Side-chain replacements in a minibinder against a bacterial protein-glutamate methylesterase

Target, protein-glutamate methylesterase: MPFEIIVVGTSLGGLSALRIMLQALPGDFKAAIAIVQHRDRSSGEALSRMLQQESRLPILDVEDKQPICPGCVYLAPADYHLLVEPGQFSLSVDPPVSFAKPSIDVLFESAAEAYRNHTIGIVLTGANHDGAAGLAKIKARGGYTIVQDPRTAECPSMPEAAIAKSVVDRVLPLDQIPSLLVTLCSLC

Starting binder, 63 residues: SENRRRVREFMRRLRDRYREQGGLTDEDVDEFIEVAREFPDDEDIMRMLFRLLEDIFIGRLER

Predicted structure:
Amino acid sequence: MPFEIIVVGTSLGGLSALRIMLQALPGDFKAAIAIVQHRDRSSGEALSRMLQQESRLPILDVEDKQPICPGCVYLAPADYHLLVEPGQFSLSVDPPVSFAKPSIDVLFESAAEAYRNHTIGIVLTGANHDGAAGLAKIKARGGYTIVQDPRTAECPSMPEAAIAKSVVDRVLPLDQIPSLLVTLCSLC
Amino acid sequence: SENRRRVREFMRRLRDRYREQGGLTDEDVDEFIEVAREFPDDEDIMRMLFRLLEDIFIGRLER
């Protein structure tokens, strides 16, 4: 099985984009999915609970040292960085990175280090450039990189920054991303 | 249409509470989830509810 973890980064327009992506994934999907959605501290459990309504896969707010399980979706909590280690997540209280906490770059860089060519990185709609450097690192470590086509993004800045930073394997309209993930993550 | 009018009224009340409280309580989130569960197959209502969630918890980061 070539891919074990999918890491997703998004900001403005992200909840709508995540809804579309998660809605389309089958209940037997095998890869783990970890998400940084830039989010207000006051959001608490609202995001994971609402996304769960649209997902056949379990949606979990990550706790420190949370095991990474196939077929589960993990949402970074507010005010922590989400880090990927082999087999588990960790949470960091380190300062914001480029004014972001959680930071997409932090998630992506740690996943690239821990999972290398078993990593898929995805940048969706958003208003800044967080995730561009991290996606480049995923590519450099042999991972597969996907960016939402900026023409389908509510806010194209984040996709555009990612495309400018590295050679992305696929740039796709939002509604075509889930079928690619199913194809890439299918067992032979 | 009647369901959309009721949901828009709920959304207005929830925005007002958010503004007054500086956030939403667990009870407010429970109510939001209950409203979403009432209309599971209505794509227009679900888009409206996700837009509200976006405005409240994501859009603030730009202000």

The binder's third helix lies across a hydrophobic patch formed by target Leu15, Leu47 and Met50, reaching the loops around Gly13 and Asp40. Its second helix rests on target Ala46, Arg49 and Met50. All structures and binding outcomes here come from predictions of the interface, not from measurement. Each variant is built on and compared with the best so far, called the working design.

1. Changing binder glutamate 54 to tyrosine is predicted to diminish binding sharply. The glutamate hydrogen-bonds to the backbone of target Gly13, Gly14 and Leu15, while the variant cannot be placed with confidence. A bulky ring is probably a poor substitute for a carboxylate against this backbone.

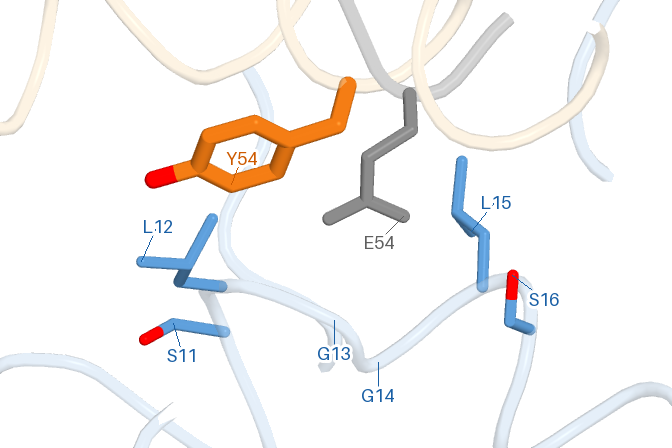
Binder Glu54 to Tyr beside target Gly13, Gly14 and Leu15, with the old side chain gray, the new one orange and target residues blue. The close-ups each come from a single predicted structure, whose polar contacts are dashed; only those that persist from model to model count as bonds in the text.

2. Binder arginine 47 to glutamine, together with leucine 53 to phenylalanine, underperforms badly in silico. Gln47 removes a like charge near target Arg19. Phe53 retains the leucine's contacts with target Leu15, Leu47 and Met50 and adds Ala46, but binder Ile33 and Ala36 lose Met50. The ring may crowd the patch, though neither replacement is tested alone.

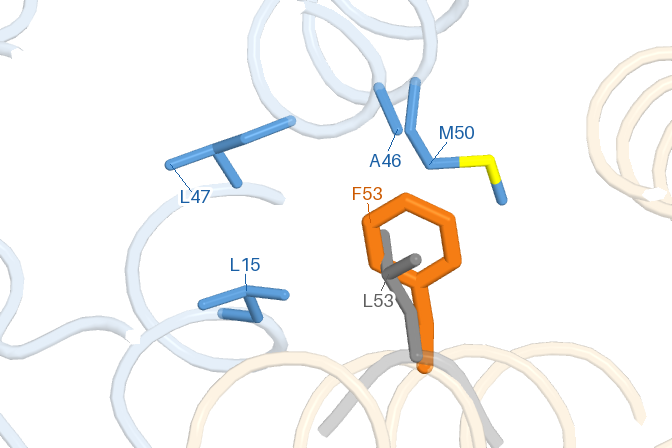
Binder Leu53 to Phe among target Leu15, Ala46, Leu47 and Met50.

3. Shortening binder isoleucine 58 to alanine diminishes predicted binding. Isoleucine packs against target Leu15, Gln37 and Arg39, whereas alanine only grazes Asp40, and the binder shifts. A methyl group seems too small to fill this space.

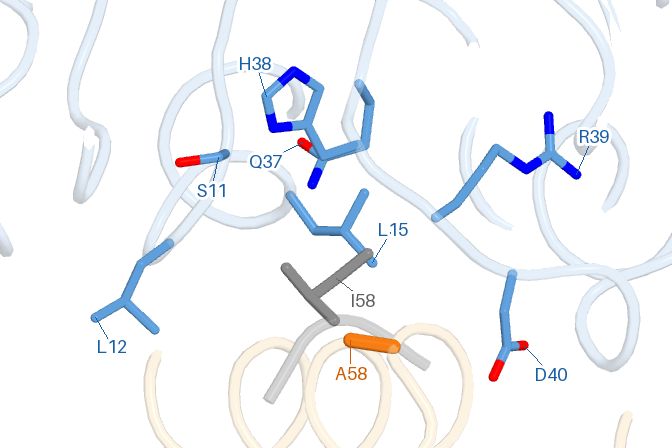
Binder Ile58 to Ala near target Leu15, Gln37, Arg39 and Asp40.

4. Binder phenylalanine 57 to tyrosine is predicted to boost binding. Both residues lie against target Ser42, Ser43, Ala46 and Leu47 and make a backbone hydrogen bond with Asp40. A hydroxyl may suit this partly polar edge, but the unchanged contacts do not explain the gain. Tyr57 joins the working design.

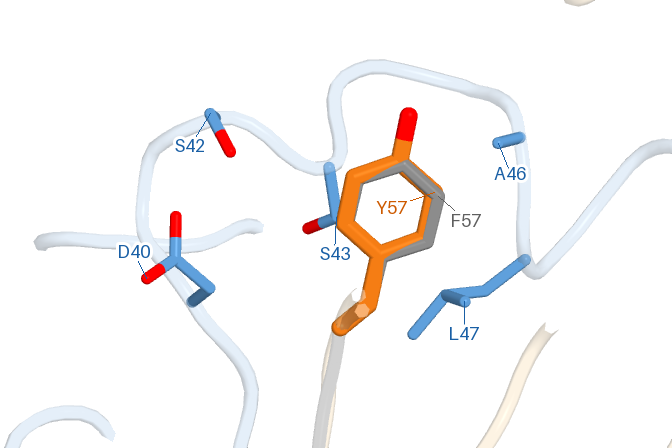
Binder Phe57 to Tyr beside target Asp40, Ser42, Ser43, Ala46 and Leu47.

5. With binder isoleucine 58 to glutamine, predicted binding falls steeply. Glutamine hydrogen-bonds to the backbone of target Ser11 and touches Leu12, but gives up Leu15, Gln37 and Arg39. The new bond apparently cannot repay the lost hydrophobic packing.

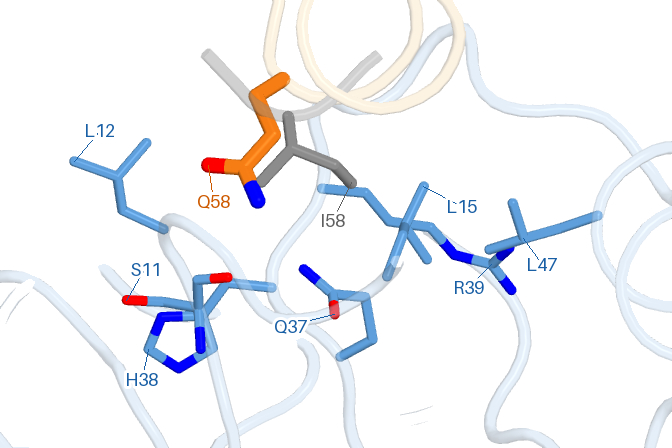
Binder Ile58 to Gln near target Ser11, Leu12, Leu15 and Gln37.

6. Binder glutamate 54 to aspartate outperforms the working design in silico. The backbone hydrogen bonds move from target Gly13, Gly14 and Leu15 to Gly14, Leu15 and Ser16, and the Ser16 side chain adds another. These residues begin a helix, where free backbone NH groups welcome a negative charge, and the shorter acid probably fits them better. Asp54 is carried forward.

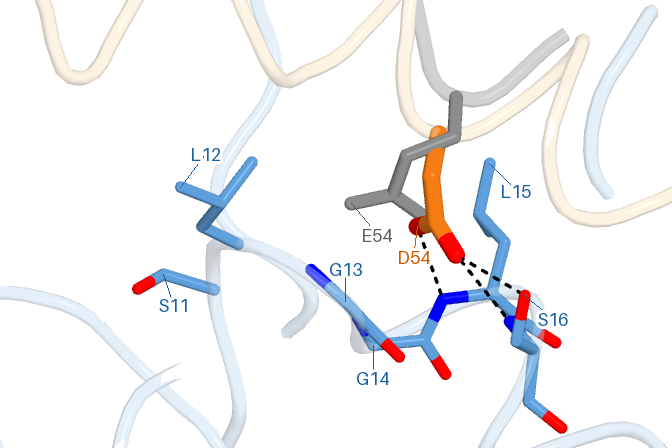
Binder Glu54 to Asp against target Gly13, Gly14, Leu15 and Ser16.

7. Exchanging binder isoleucine 58 for leucine is predicted to diminish binding greatly. Isoleucine now touches target Ser11, Leu12, Leu15 and Gln37, of which leucine keeps only Leu12. Binder Arg60 also loses its salt bridge to target Asp40. Since these side chains are isomers, the position of the branch appears to matter.

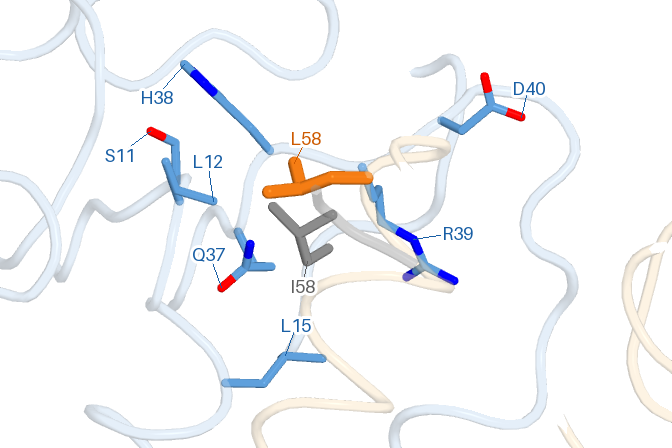
Binder Ile58 to Leu near target Ser11, Leu12, Leu15 and Gln37.

8. A variant combining binder arginine 51 to lysine and isoleucine 58 to glutamine underperforms in silico. Lys51 preserves the salt bridge to target Glu154. Gln58 again bonds to the target Ser11 backbone while leaving Leu15 and Gln37, and binder Arg60 parts from target Asp40. Variant 5 makes glutamine the likelier cause.

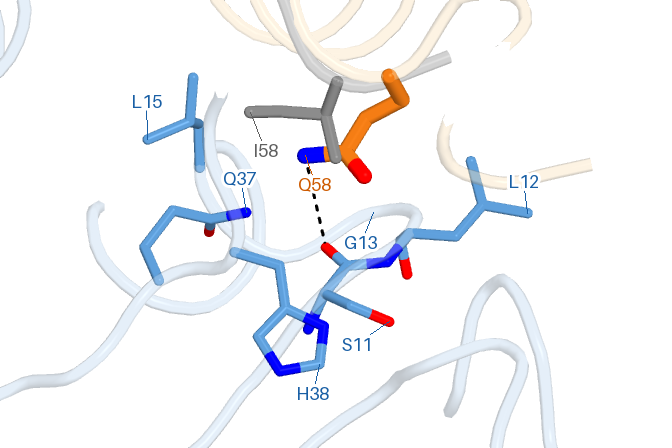
Binder Ile58 to Gln beside target Ser11, Leu12, Leu15 and Gln37.

9. Binder tyrosine 57 to leucine, paired with leucine 61 to tyrosine, diminishes predicted binding. Leu57 keeps target Ser43 but no longer reaches Ala46 or Leu47. Tyr61 adds target His38 to the existing contacts with Arg39 and Asp40, while binder Arg60 loses its salt bridge. Removing the ring at 57 may be costly, but the two effects cannot be separated.

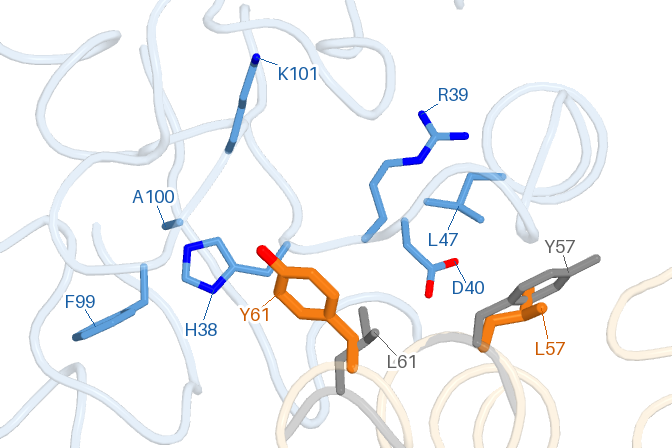
Binder Tyr57 to Leu and Leu61 to Tyr near target His38, Arg39, Asp40 and Leu47.

10. Turning binder arginine 47 to aspartate leaves predicted binding about the same. The like charge beside target Arg19 disappears, but aspartate makes only glancing contact there. Charge at this position seems to matter little, and the working design retains Arg47.

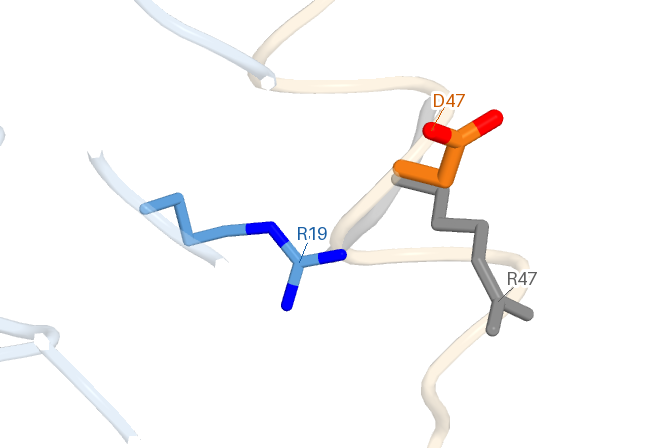
Binder Arg47 to Asp near target Arg19.

11. Binder phenylalanine 50 to valine underperforms by a wide margin in silico. The ring lies against target Leu15, Ser16, Arg19 and Glu54, and the residue makes a backbone hydrogen bond with Ser16. Valine loses that bond and target Glu54, though it gains Met50, and the binder's second helix lets go of target Gln53. A small hydrophobic group probably covers too little surface.

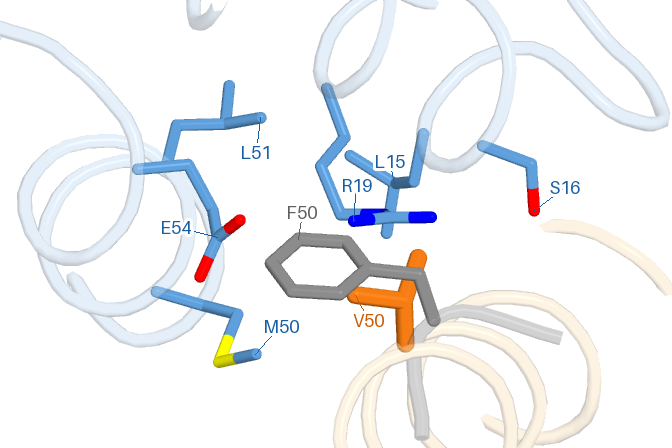
Binder Phe50 to Val among target Leu15, Ser16, Arg19, Met50 and Glu54.

12. Predicted binding diminishes with binder tyrosine 18 to valine. From the first helix, tyrosine hydrogen-bonds to target Ser42, whereas valine has no lasting target contact. The cost could lie in the lost bond or in the lost ring.

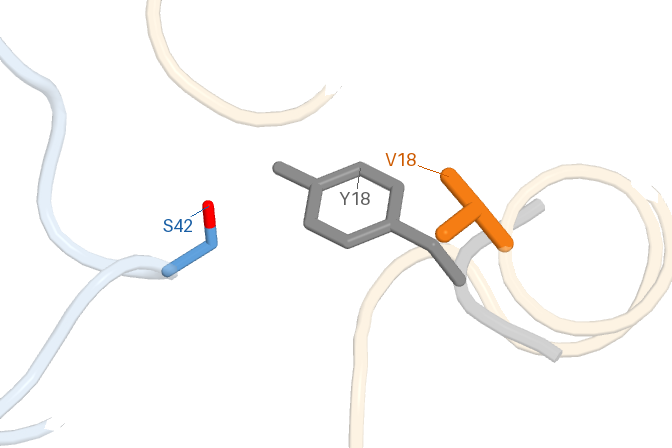
Binder Tyr18 to Val near target Ser42.

13. Binder phenylalanine 50 to glutamine is predicted to diminish binding severely. No reliable placement emerges, so the new contacts are unknown. A flexible amide presumably cannot replace the ring's broad packing on target Leu15 and Arg19.

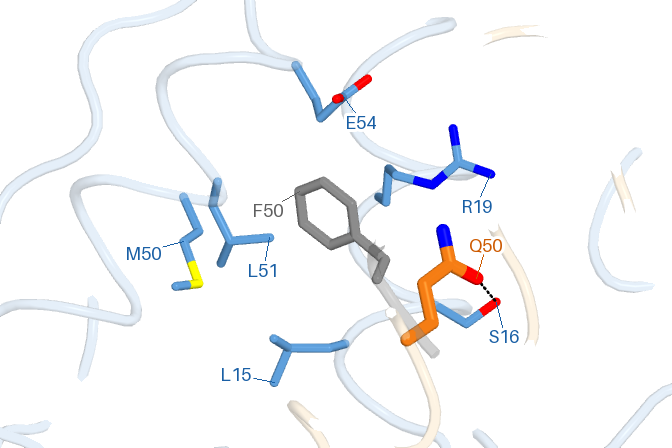
Binder Phe50 to Gln near target Leu15, Ser16 and Arg19.

14. Reversing a charge with binder glutamate 62 to lysine underperforms in silico. From the binder's tail, glutamate hydrogen-bonds to target His38 and Asn128 and touches Leu12 and Ala127. Lysine holds none of these, and binder Arg60 loses target Asp40. This spot appears to prefer a hydrogen-bond acceptor.

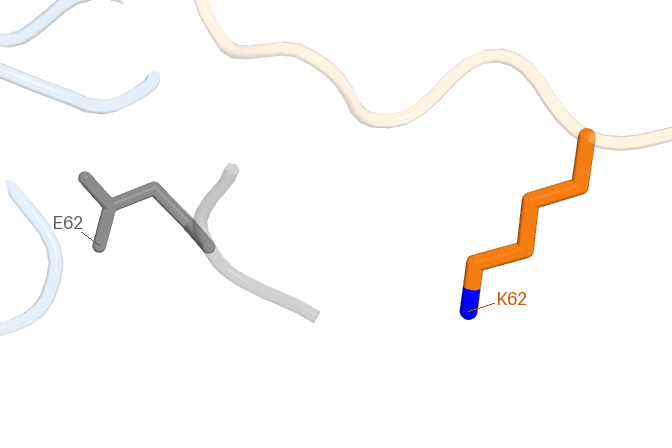
Binder Glu62 to Lys, with the old binder overlaid on the new pose and no target residue near enough to draw.

15. Binder phenylalanine 50 to aspartate brings a large drop in predicted binding. Aspartate forms a salt bridge with target Arg19 and a hydrogen bond with Ser16, but abandons Leu15 and Glu54. Binder Asp54 also loses its bonds to the target Gly14 and Leu15 backbone, gaining Gly13 instead. Polar pairing seems a poor trade for the ring.

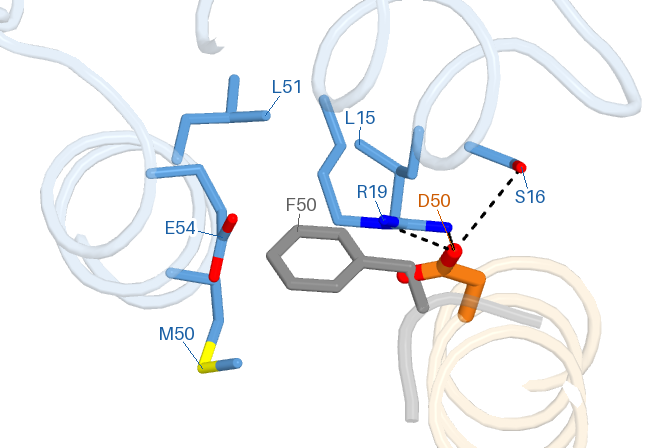
Binder Phe50 to Asp among target Leu15, Ser16, Arg19 and Glu54.

16. Replacing binder arginine 60 with isoleucine is expected to diminish binding. Arginine makes a salt bridge with target Asp40 and a hydrogen bond with Ser42. Isoleucine finds no stable partner, probably because this polar loop calls for both reach and charge.

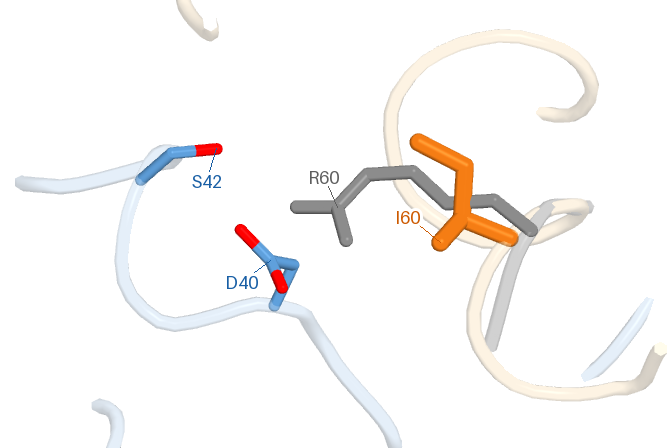
Binder Arg60 to Ile near target Asp40 and Ser42.

17. Binder tyrosine 18 to phenylalanine, along with proline 40 to arginine, boosts predicted binding. Phe18 gives up the hydrogen bond to target Ser42 and only brushes it. Arg40, in a binder loop where proline had no regular target contact, forms a salt bridge with target Glu54. That bridge is a plausible source of the gain, but it is not tested separately. Both replacements enter the working design.

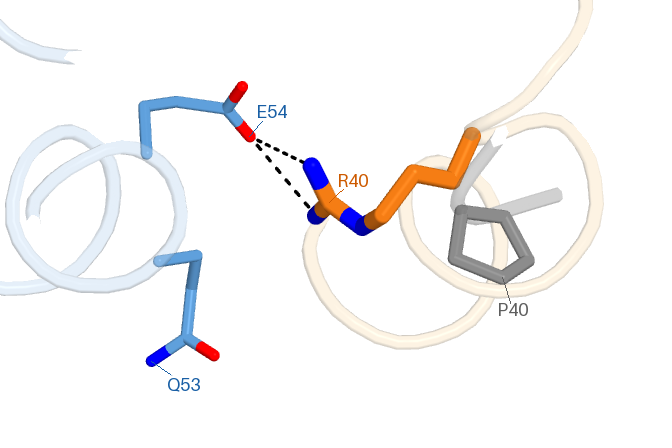
Binder Pro40 to Arg beside target Gln53 and Glu54.

18. Binder phenylalanine 18 to threonine underperforms in silico. The faint contact with target Ser42 vanishes, and on the second helix binder Asp26 loses target Arg49 while binder Val29 loses target Ala46. Taken with variant 12, this suggests that a large ring at 18 helps position the binder's helices, even without a hydrogen bond.

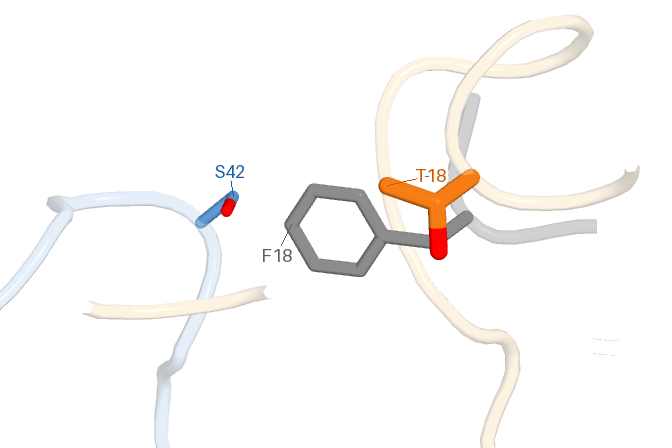
Binder Phe18 to Thr near target Ser42.

The best design overall is variant 17, carrying Phe18, Arg40, Asp54 and Tyr57. It far outperforms the starting binder in silico, and its interface is predicted with confidence.

Final binder: SENRRRVREFMRRLRDRFREQGGLTDEDVDEFIEVAREFRDDEDIMRMLFRLLDDIYIGRLER

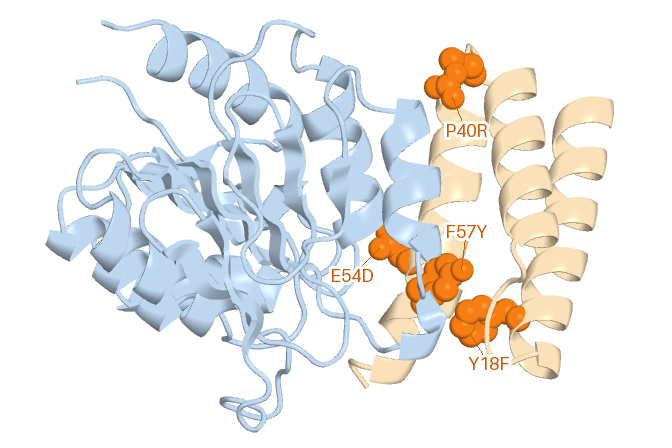
The final complex, with the target pale blue, the binder pale orange and side chains that differ from the start as orange spheres.

Against this target, the predictions favor a central helix with three closely fitted side chains. Binder position 50 needs a broad ring, phenylalanine, over target Leu15 and Arg19. Position 54 does best with aspartate, bonded to the start of the helix at target Gly14 to Ser16. Position 58 needs isoleucine's branched shape against target Leu12, Leu15 and Gln37. Nearby, tyrosine is preferred to phenylalanine at binder 57, and leucine at 53 remains on target Met50.

Around this core, the predictions favor binder Arg60 facing target Asp40, binder Glu62 facing target His38 and Asn128, and an aromatic residue at binder 18. Binder Arg40 opposite target Glu54 looks useful, though the evidence comes from a paired replacement, and binder 47 tolerates either charge. They disfavor small or polar residues at binder 50 and 58, leucine at 58, tyrosine at 54, isoleucine at 60, lysine at 62 and short side chains at 18. In these models, a new hydrogen bond or salt bridge does not make up for lost packing at the core.